A binder for this site on an acylphosphatase from Hyphomicrobiales has to cover a chemically mixed surface. Strands present aromatic and aliphatic side chains alongside backbone groups that need hydrogen-bond partners, while a neighboring helix mixes serines, charges and a tryptophan. Nothing here is measured in the lab: all structures and outcomes come from computational prediction.

Target sequence: MSVDLFAFHVRITGKVQGVSYRAWTRDEAVQLGLTGWVRNEGDGSVSALIVGTSKSTSAMLERLWDGPSGSKVRAVDPQAIILDRALDGFVIADTV

Starting minibinder: SPSLEEAEYYFERVRGYAEGLTPEQIKEVKELIALNVAGEPLDKVLERLKASPTYHEAMINVVVRAWQAIKRAR

Co-folded model of the target and the binder:
Amino acid sequence: MSVDLFAFHVRITGKVQGVSYRAWTRDEAVQLGLTGWVRNEGDGSVSALIVGTSKSTSAMLERLWDGPSGSKVRAVDPQAIILDRALDGFVIADTV
Amino acid sequence: SPSLEEAEYYFERVRGYAEGLTPEQIKEVKELIALNVAGEPLDKVLERLKASPTYHEAMINVVVRAWQAIKRAR
């Protein structure tokens, strides 16, 4: 039985800080059953790790373009990574 | 076919992510992109990719980037 787990490190640029983008992202990820995290970066971008099924991760990659009212997403840049286990929950991480 | 011709166009747009793939892997990626062009959703294309005997995780990046290019053009 092959592993059904997909993992993407995603960089989101645009007007994405100070507009509740992280909270919106967490809510969408929880709805989709994803695990991982989302955080602000010091350069004004948002980074996320999303982990789940092909269906859930694909849906999330689409939704990240929407964002909450007040946001304006310029780019969603995913990078597939190898991850051999799901993480615990989906959290907002505080970093630079 | 029209889907494969369009897939070649999108592959060219994202060929930088295909660095290091073998000719067999590039052929598989183009066929998967053609499925996206023809309307198959990304999650199904990714499942086909993981089941492929030529699978390597780097191929995911090429397929996903081409899918983004297709969506933004439409």

The binder meets the target with its third and fourth helices. Each round mutates the parent, the best binder so far, which is replaced only when a variant outranks it.

Round 1 changes glutamate 57 to tyrosine and asparagine 61 to valine, both on helix 4, and ranks far lower than the parent. The tyrosine extends a contact with target Ile82 to Ala80 and Ile81. Valine, however, cannot make the asparagine's hydrogen bond to the backbone of target Ala80, a plausible cost.

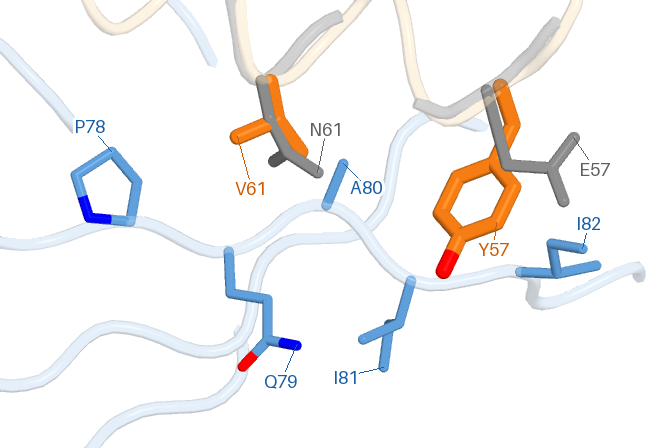
Glutamate 57 to tyrosine and asparagine 61 to valine near target Ala80, Ile81 and Ile82, with old side chains gray, new ones orange and target residues blue. Here and below, any dashes link polar atoms that lie close in one sampled model; only those that persist from model to model count as bonds in the text.

In round 2, lysine 50 to tyrosine on helix 3 and isoleucine 60 to leucine are computed to be unfavorable. Leucine keeps the contacts with target Phe6, Phe8 and Ala80. Tyrosine still touches Phe6 but loses the lysine's hydrogen bonds to the backbone of target Val3 and Leu5. Binder Glu47 also ends up near target Asp4, where like charges may repel.

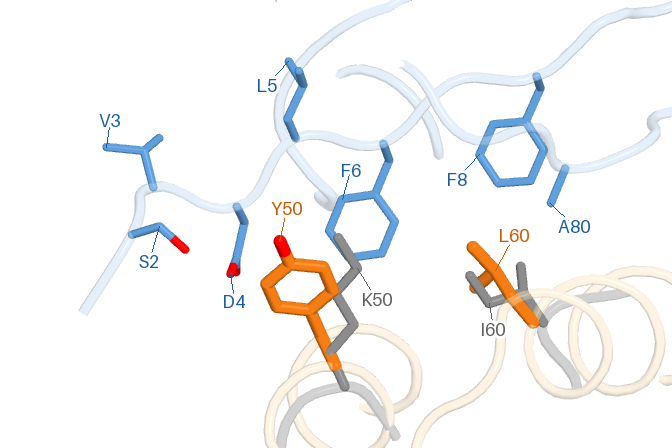
Lysine 50 to tyrosine and isoleucine 60 to leucine, with target Asp4, Phe6, Phe8 and Ala80.

Round 3, leucine 42 to methionine with lysine 50 to valine, is predicted to be neutral, so the parent stays. Methionine takes over helix 3's contact with target Ser58, and valine rests against target Val3 and Phe6. Binder Arg65 trades its salt bridge to target Asp77 for a hydrogen bond to Gln79. Neither that bridge nor the lysine's hydrogen bonds appear indispensable.

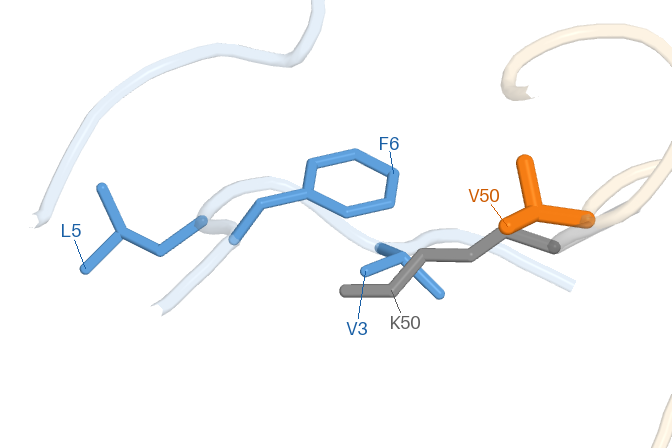
Lysine 50 to valine beside target Val3, Leu5 and Phe6.

Leucine 42 to glutamate and arginine 65 to tyrosine, in round 4, are predicted to be strongly deleterious. The binder can no longer be placed reliably, so only the parent's contacts offer clues. A charge replaces the hydrocarbon against target Ser58, and the arginine that paired with target Asp77 and bonded to the Pro78 backbone is gone.

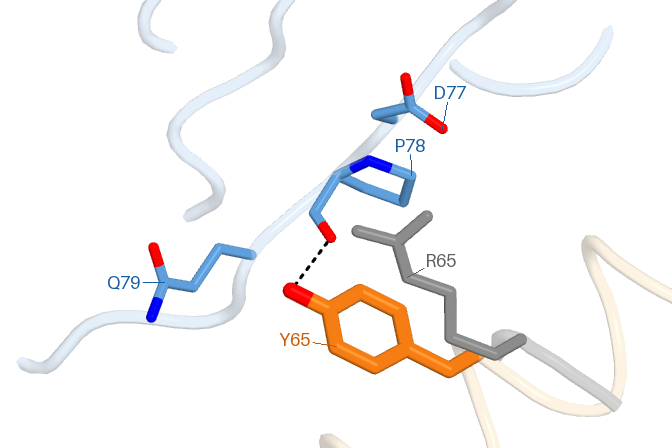
Arginine 65 to tyrosine, with target Asp77, Pro78 and Gln79.

Round 5 tries leucine 42 to histidine with arginine 65 to serine and ranks lower. Histidine still meets target Ser58, but the short serine only grazes target Pro78, with neither of the arginine's polar links. Hydrogen bonds from binder Glu47, Lys50 and Gln68 also disappear, suggesting a wider disturbance.

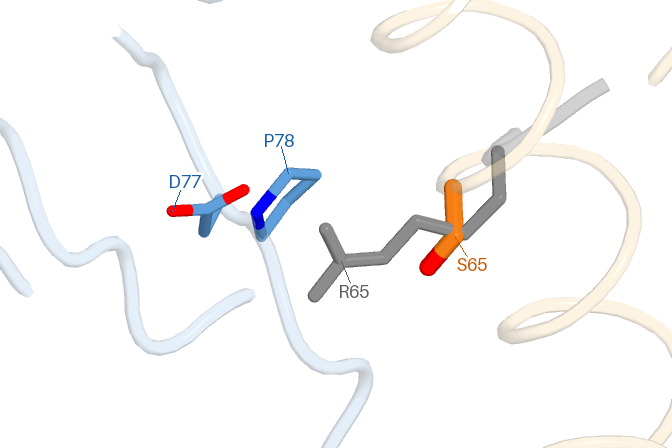
Arginine 65 to serine near target Asp77 and Pro78.

For round 6, isoleucine 60 to glycine and glutamine 68 to histidine are computed to be highly unfavorable. No dependable complex emerges. Glycine removes the side chain covering target Phe6, Phe8 and Ala80 and may weaken helix 4, while histidine replaces a hydrogen-bond partner of the target Val76 backbone. Either could be responsible.

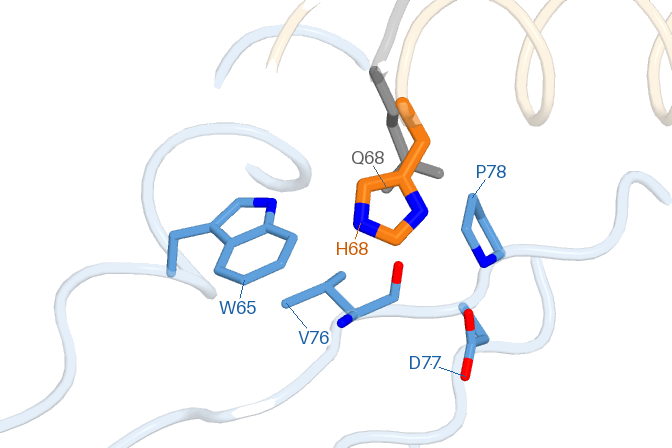
Glutamine 68 to histidine among target Trp65, Val76 and Pro78.

Round 7 pairs aspartate 43 to leucine with asparagine 61 to alanine and ranks far lower. The binder's position is again uncertain. Leucine puts a nonpolar group where helix 3 faced the polar target residues Ser54 and Lys55, and alanine has no side-chain amide to offer the target Ala80 backbone.

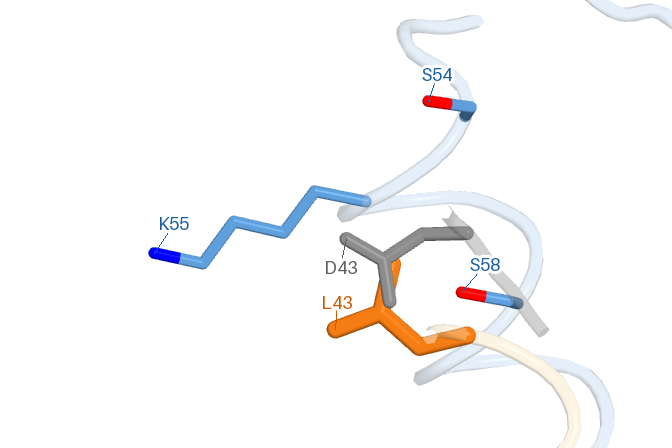
Aspartate 43 to leucine near target Ser54, Lys55 and Ser58.

In round 8, leucine 21 to phenylalanine in a loop and glutamate 28 to leucine on helix 2 are predicted to be deleterious. Neither position touches the target consistently, before or after. A few contacts elsewhere are lost, but the cause is unclear.

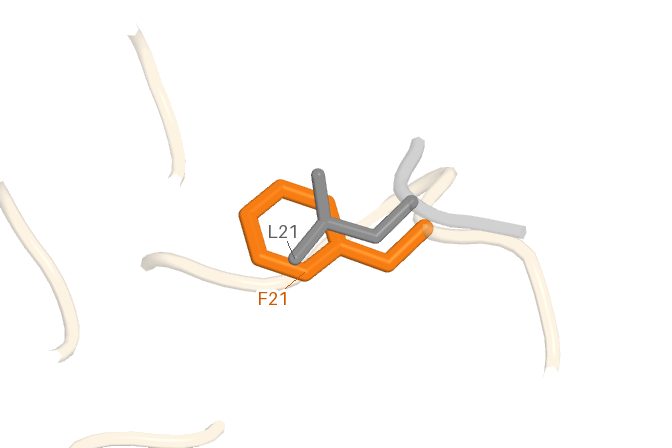
Leucine 21 to phenylalanine, with no target residue close enough to show.

Round 9 makes one mutation, aspartate 43 to histidine, which is predicted to be beneficial and enters the parent. Histidine lies against target Ser54 and Lys55 as aspartate did, although a backbone hydrogen bond to Ser54 is lost. The contacts do not explain the gain.

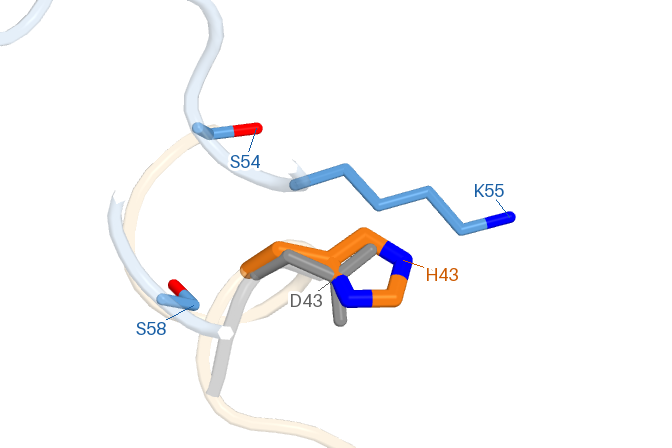
Aspartate 43 to histidine beside target Ser54, Lys55 and Ser58.

With leucine 46 to phenylalanine and glutamate 47 to asparagine, round 10 ranks far below the new parent. Asparagine keeps a hydrogen bond to target Ser54. The phenylalanine reaches beyond target Phe6 to Phe8, Ser54 and Ser58, but binder Ile60 loses touch with Phe6. The larger ring may crowd a space that leucine already fills well.

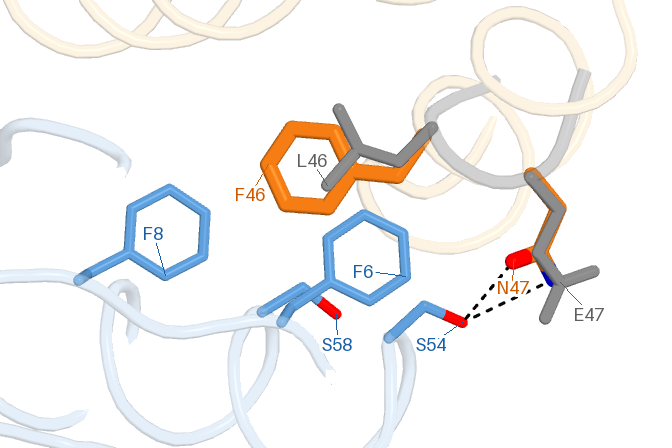
Leucine 46 to phenylalanine and glutamate 47 to asparagine, with target Phe6, Phe8, Ser54 and Ser58.

Round 11 combines histidine 43 to aspartate with lysine 71 to arginine and is computed to be unfavorable. Arginine preserves helix 4's salt bridge to target Glu62, and the backbone hydrogen bond to target Ser54 returns. Undoing round 9 could by itself account for the drop.

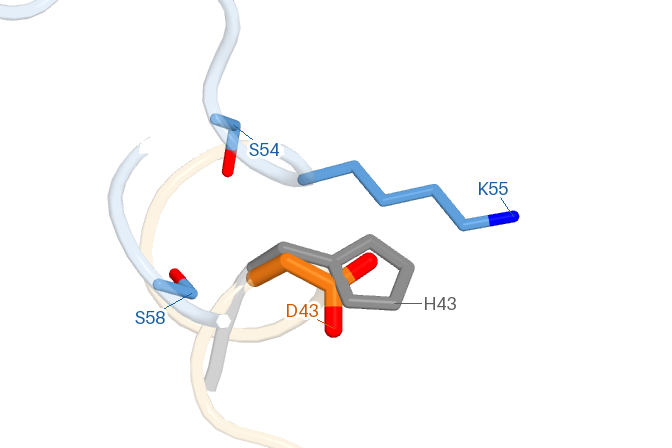
Histidine 43 to aspartate near target Ser54, Lys55 and Ser58.

In round 12, glutamate 57 to serine and arginine 65 to valine rank much lower. Serine still touches target Ile82. Valine retains contact with target Pro78 but can neither bond to its backbone nor pair with Asp77, and its branched shape suits a helix less well. This points toward the arginine's loss, without isolating it.

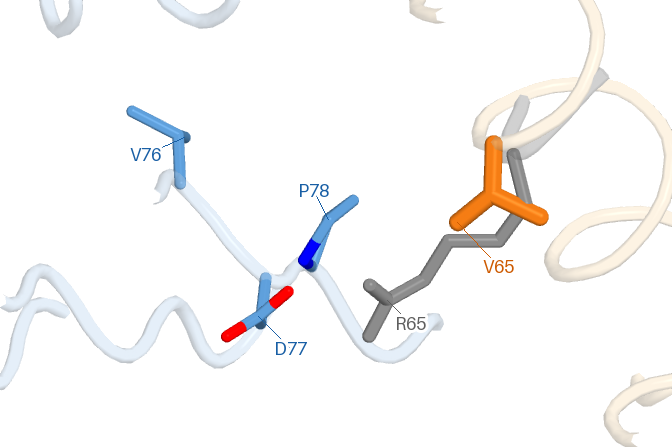
Arginine 65 to valine beside target Val76, Asp77 and Pro78.

Round 13, lysine 71 to histidine plus arginine 72 to glutamate, is predicted to be strongly deleterious. The salt bridge to target Glu62 becomes a hydrogen bond, and both new residues touch target Trp65. Removing two positive charges and adding a negative one probably suits this acidic and aromatic patch poorly.

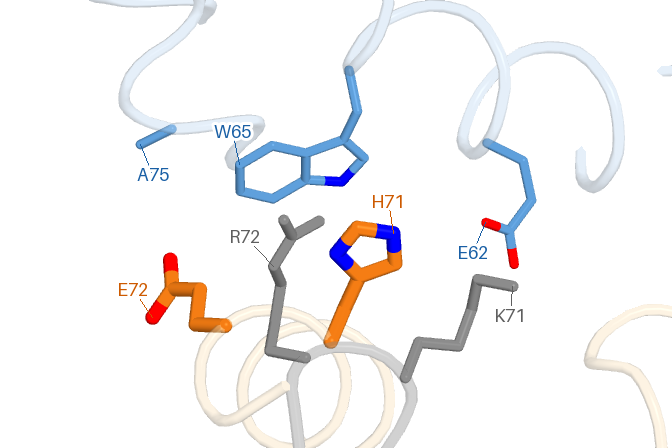
Lysine 71 to histidine and arginine 72 to glutamate, with target Glu62 and Trp65.

Lysine 50 to serine and asparagine 61 to valine, in round 14, are computed to be very unfavorable. Serine touches target Val3 but gives up Phe6 and the bond to the Leu5 backbone. Valine sits against target Gln79 and Ala80 with no hydrogen bond. Every replacement of binder Asn61 has accompanied a large drop, though always alongside another mutation.

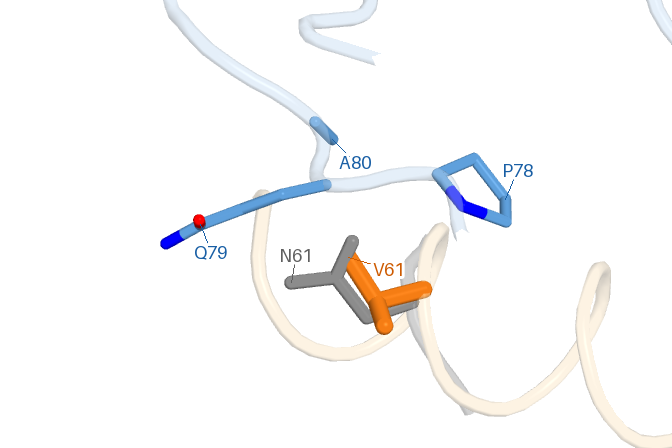
Asparagine 61 to valine near target Pro78, Gln79 and Ala80.

Round 15 changes isoleucine 60 to leucine and glutamine 68 to phenylalanine; it ranks higher, and both mutations are carried forward. Leucine holds target Phe6 and Ala80 but leaves Phe8. Phenylalanine gives up the hydrogen bond to the target Val76 backbone and nestles among target Leu61, Trp65, Val76 and Pro78. Covering this hydrophobic patch is the likelier source of the gain, since Leu60 adds no contacts.

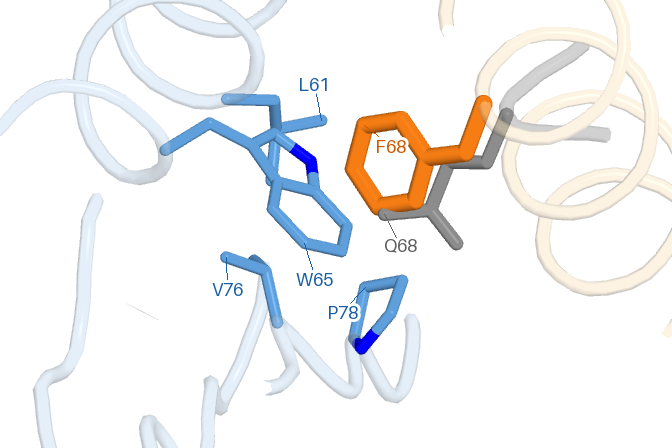
Glutamine 68 to phenylalanine among target Leu61, Trp65, Val76 and Pro78.

In round 16, leucine 42 to glutamate with phenylalanine 68 to glutamine is predicted to be highly deleterious. Glutamine regains its bond to target Val76 but loses Leu61 and Trp65. This fits a preference for the ring, although glutamate against target Ser58 may share the cost, as it may have in round 4.

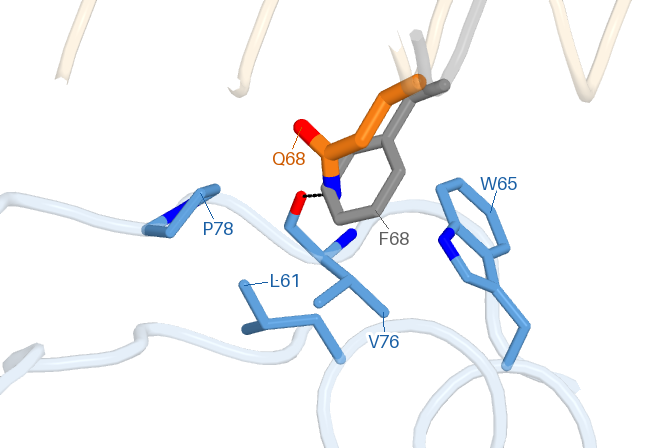
Phenylalanine 68 to glutamine, with target Leu61, Trp65, Val76 and Pro78.

Round 17 brings histidine 43 to aspartate and glutamate 57 to tyrosine, which are computed to be favorable and are both kept. Residue 43 now forms backbone hydrogen bonds with target Ser54 and Ser58. Tyrosine spreads over target Ala80, Ile81 and Ile82 as in round 1, this time with binder Asn61 intact. Because aspartate earlier ranked below histidine, the tyrosine is the more plausible contributor, but it is never tested alone.

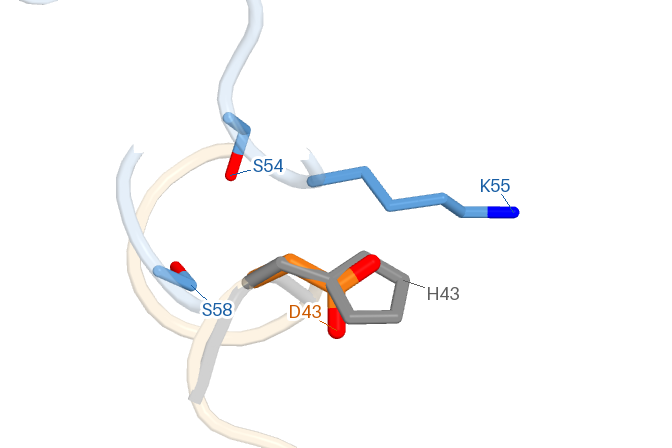
Histidine 43 to aspartate alongside target Ser54, Lys55 and Ser58.

This variant is the best overall. It ranks far higher than the start, has a confidently predicted interface, and differs by Tyr57, Leu60 and Phe68.

Final minibinder: SPSLEEAEYYFERVRGYAEGLTPEQIKEVKELIALNVAGEPLDKVLERLKASPTYHYAMLNVVVRAWFAIKRAR

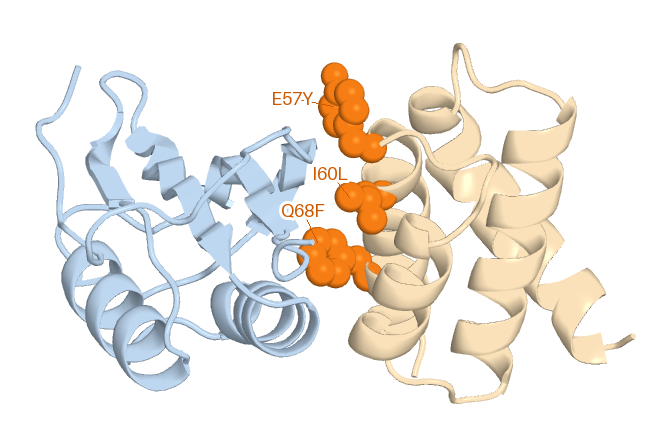
The final complex, with the target pale blue, the binder pale orange and side chains that differ from the start as orange spheres.

The predictions favor a binder whose fourth helix covers the target's hydrophobic patches while keeping polar links to its strand backbone. That means aromatic rings at binder position 57, over target Ala80 to Ile82, and at 68, among target Leu61, Trp65, Val76 and Pro78. Medium aliphatic side chains at 46 and 60 suit target Phe6. Binder Asn61 and Arg65 supply hydrogen bonds to the backbone of target Ala80 and Pro78, and positive residues at 71 and 72 appear to suit target Glu62 and Trp65. On helix 3, the predictions accept leucine or methionine at 42, aspartate or histidine at 43, and lysine or valine at 50.

They disfavor variants that remove binder Asn61 or Arg65, or that carry glutamate at 42 or 72, phenylalanine at 46 or glycine at 60. Since these mutations all come in pairs, each individual preference remains an inference.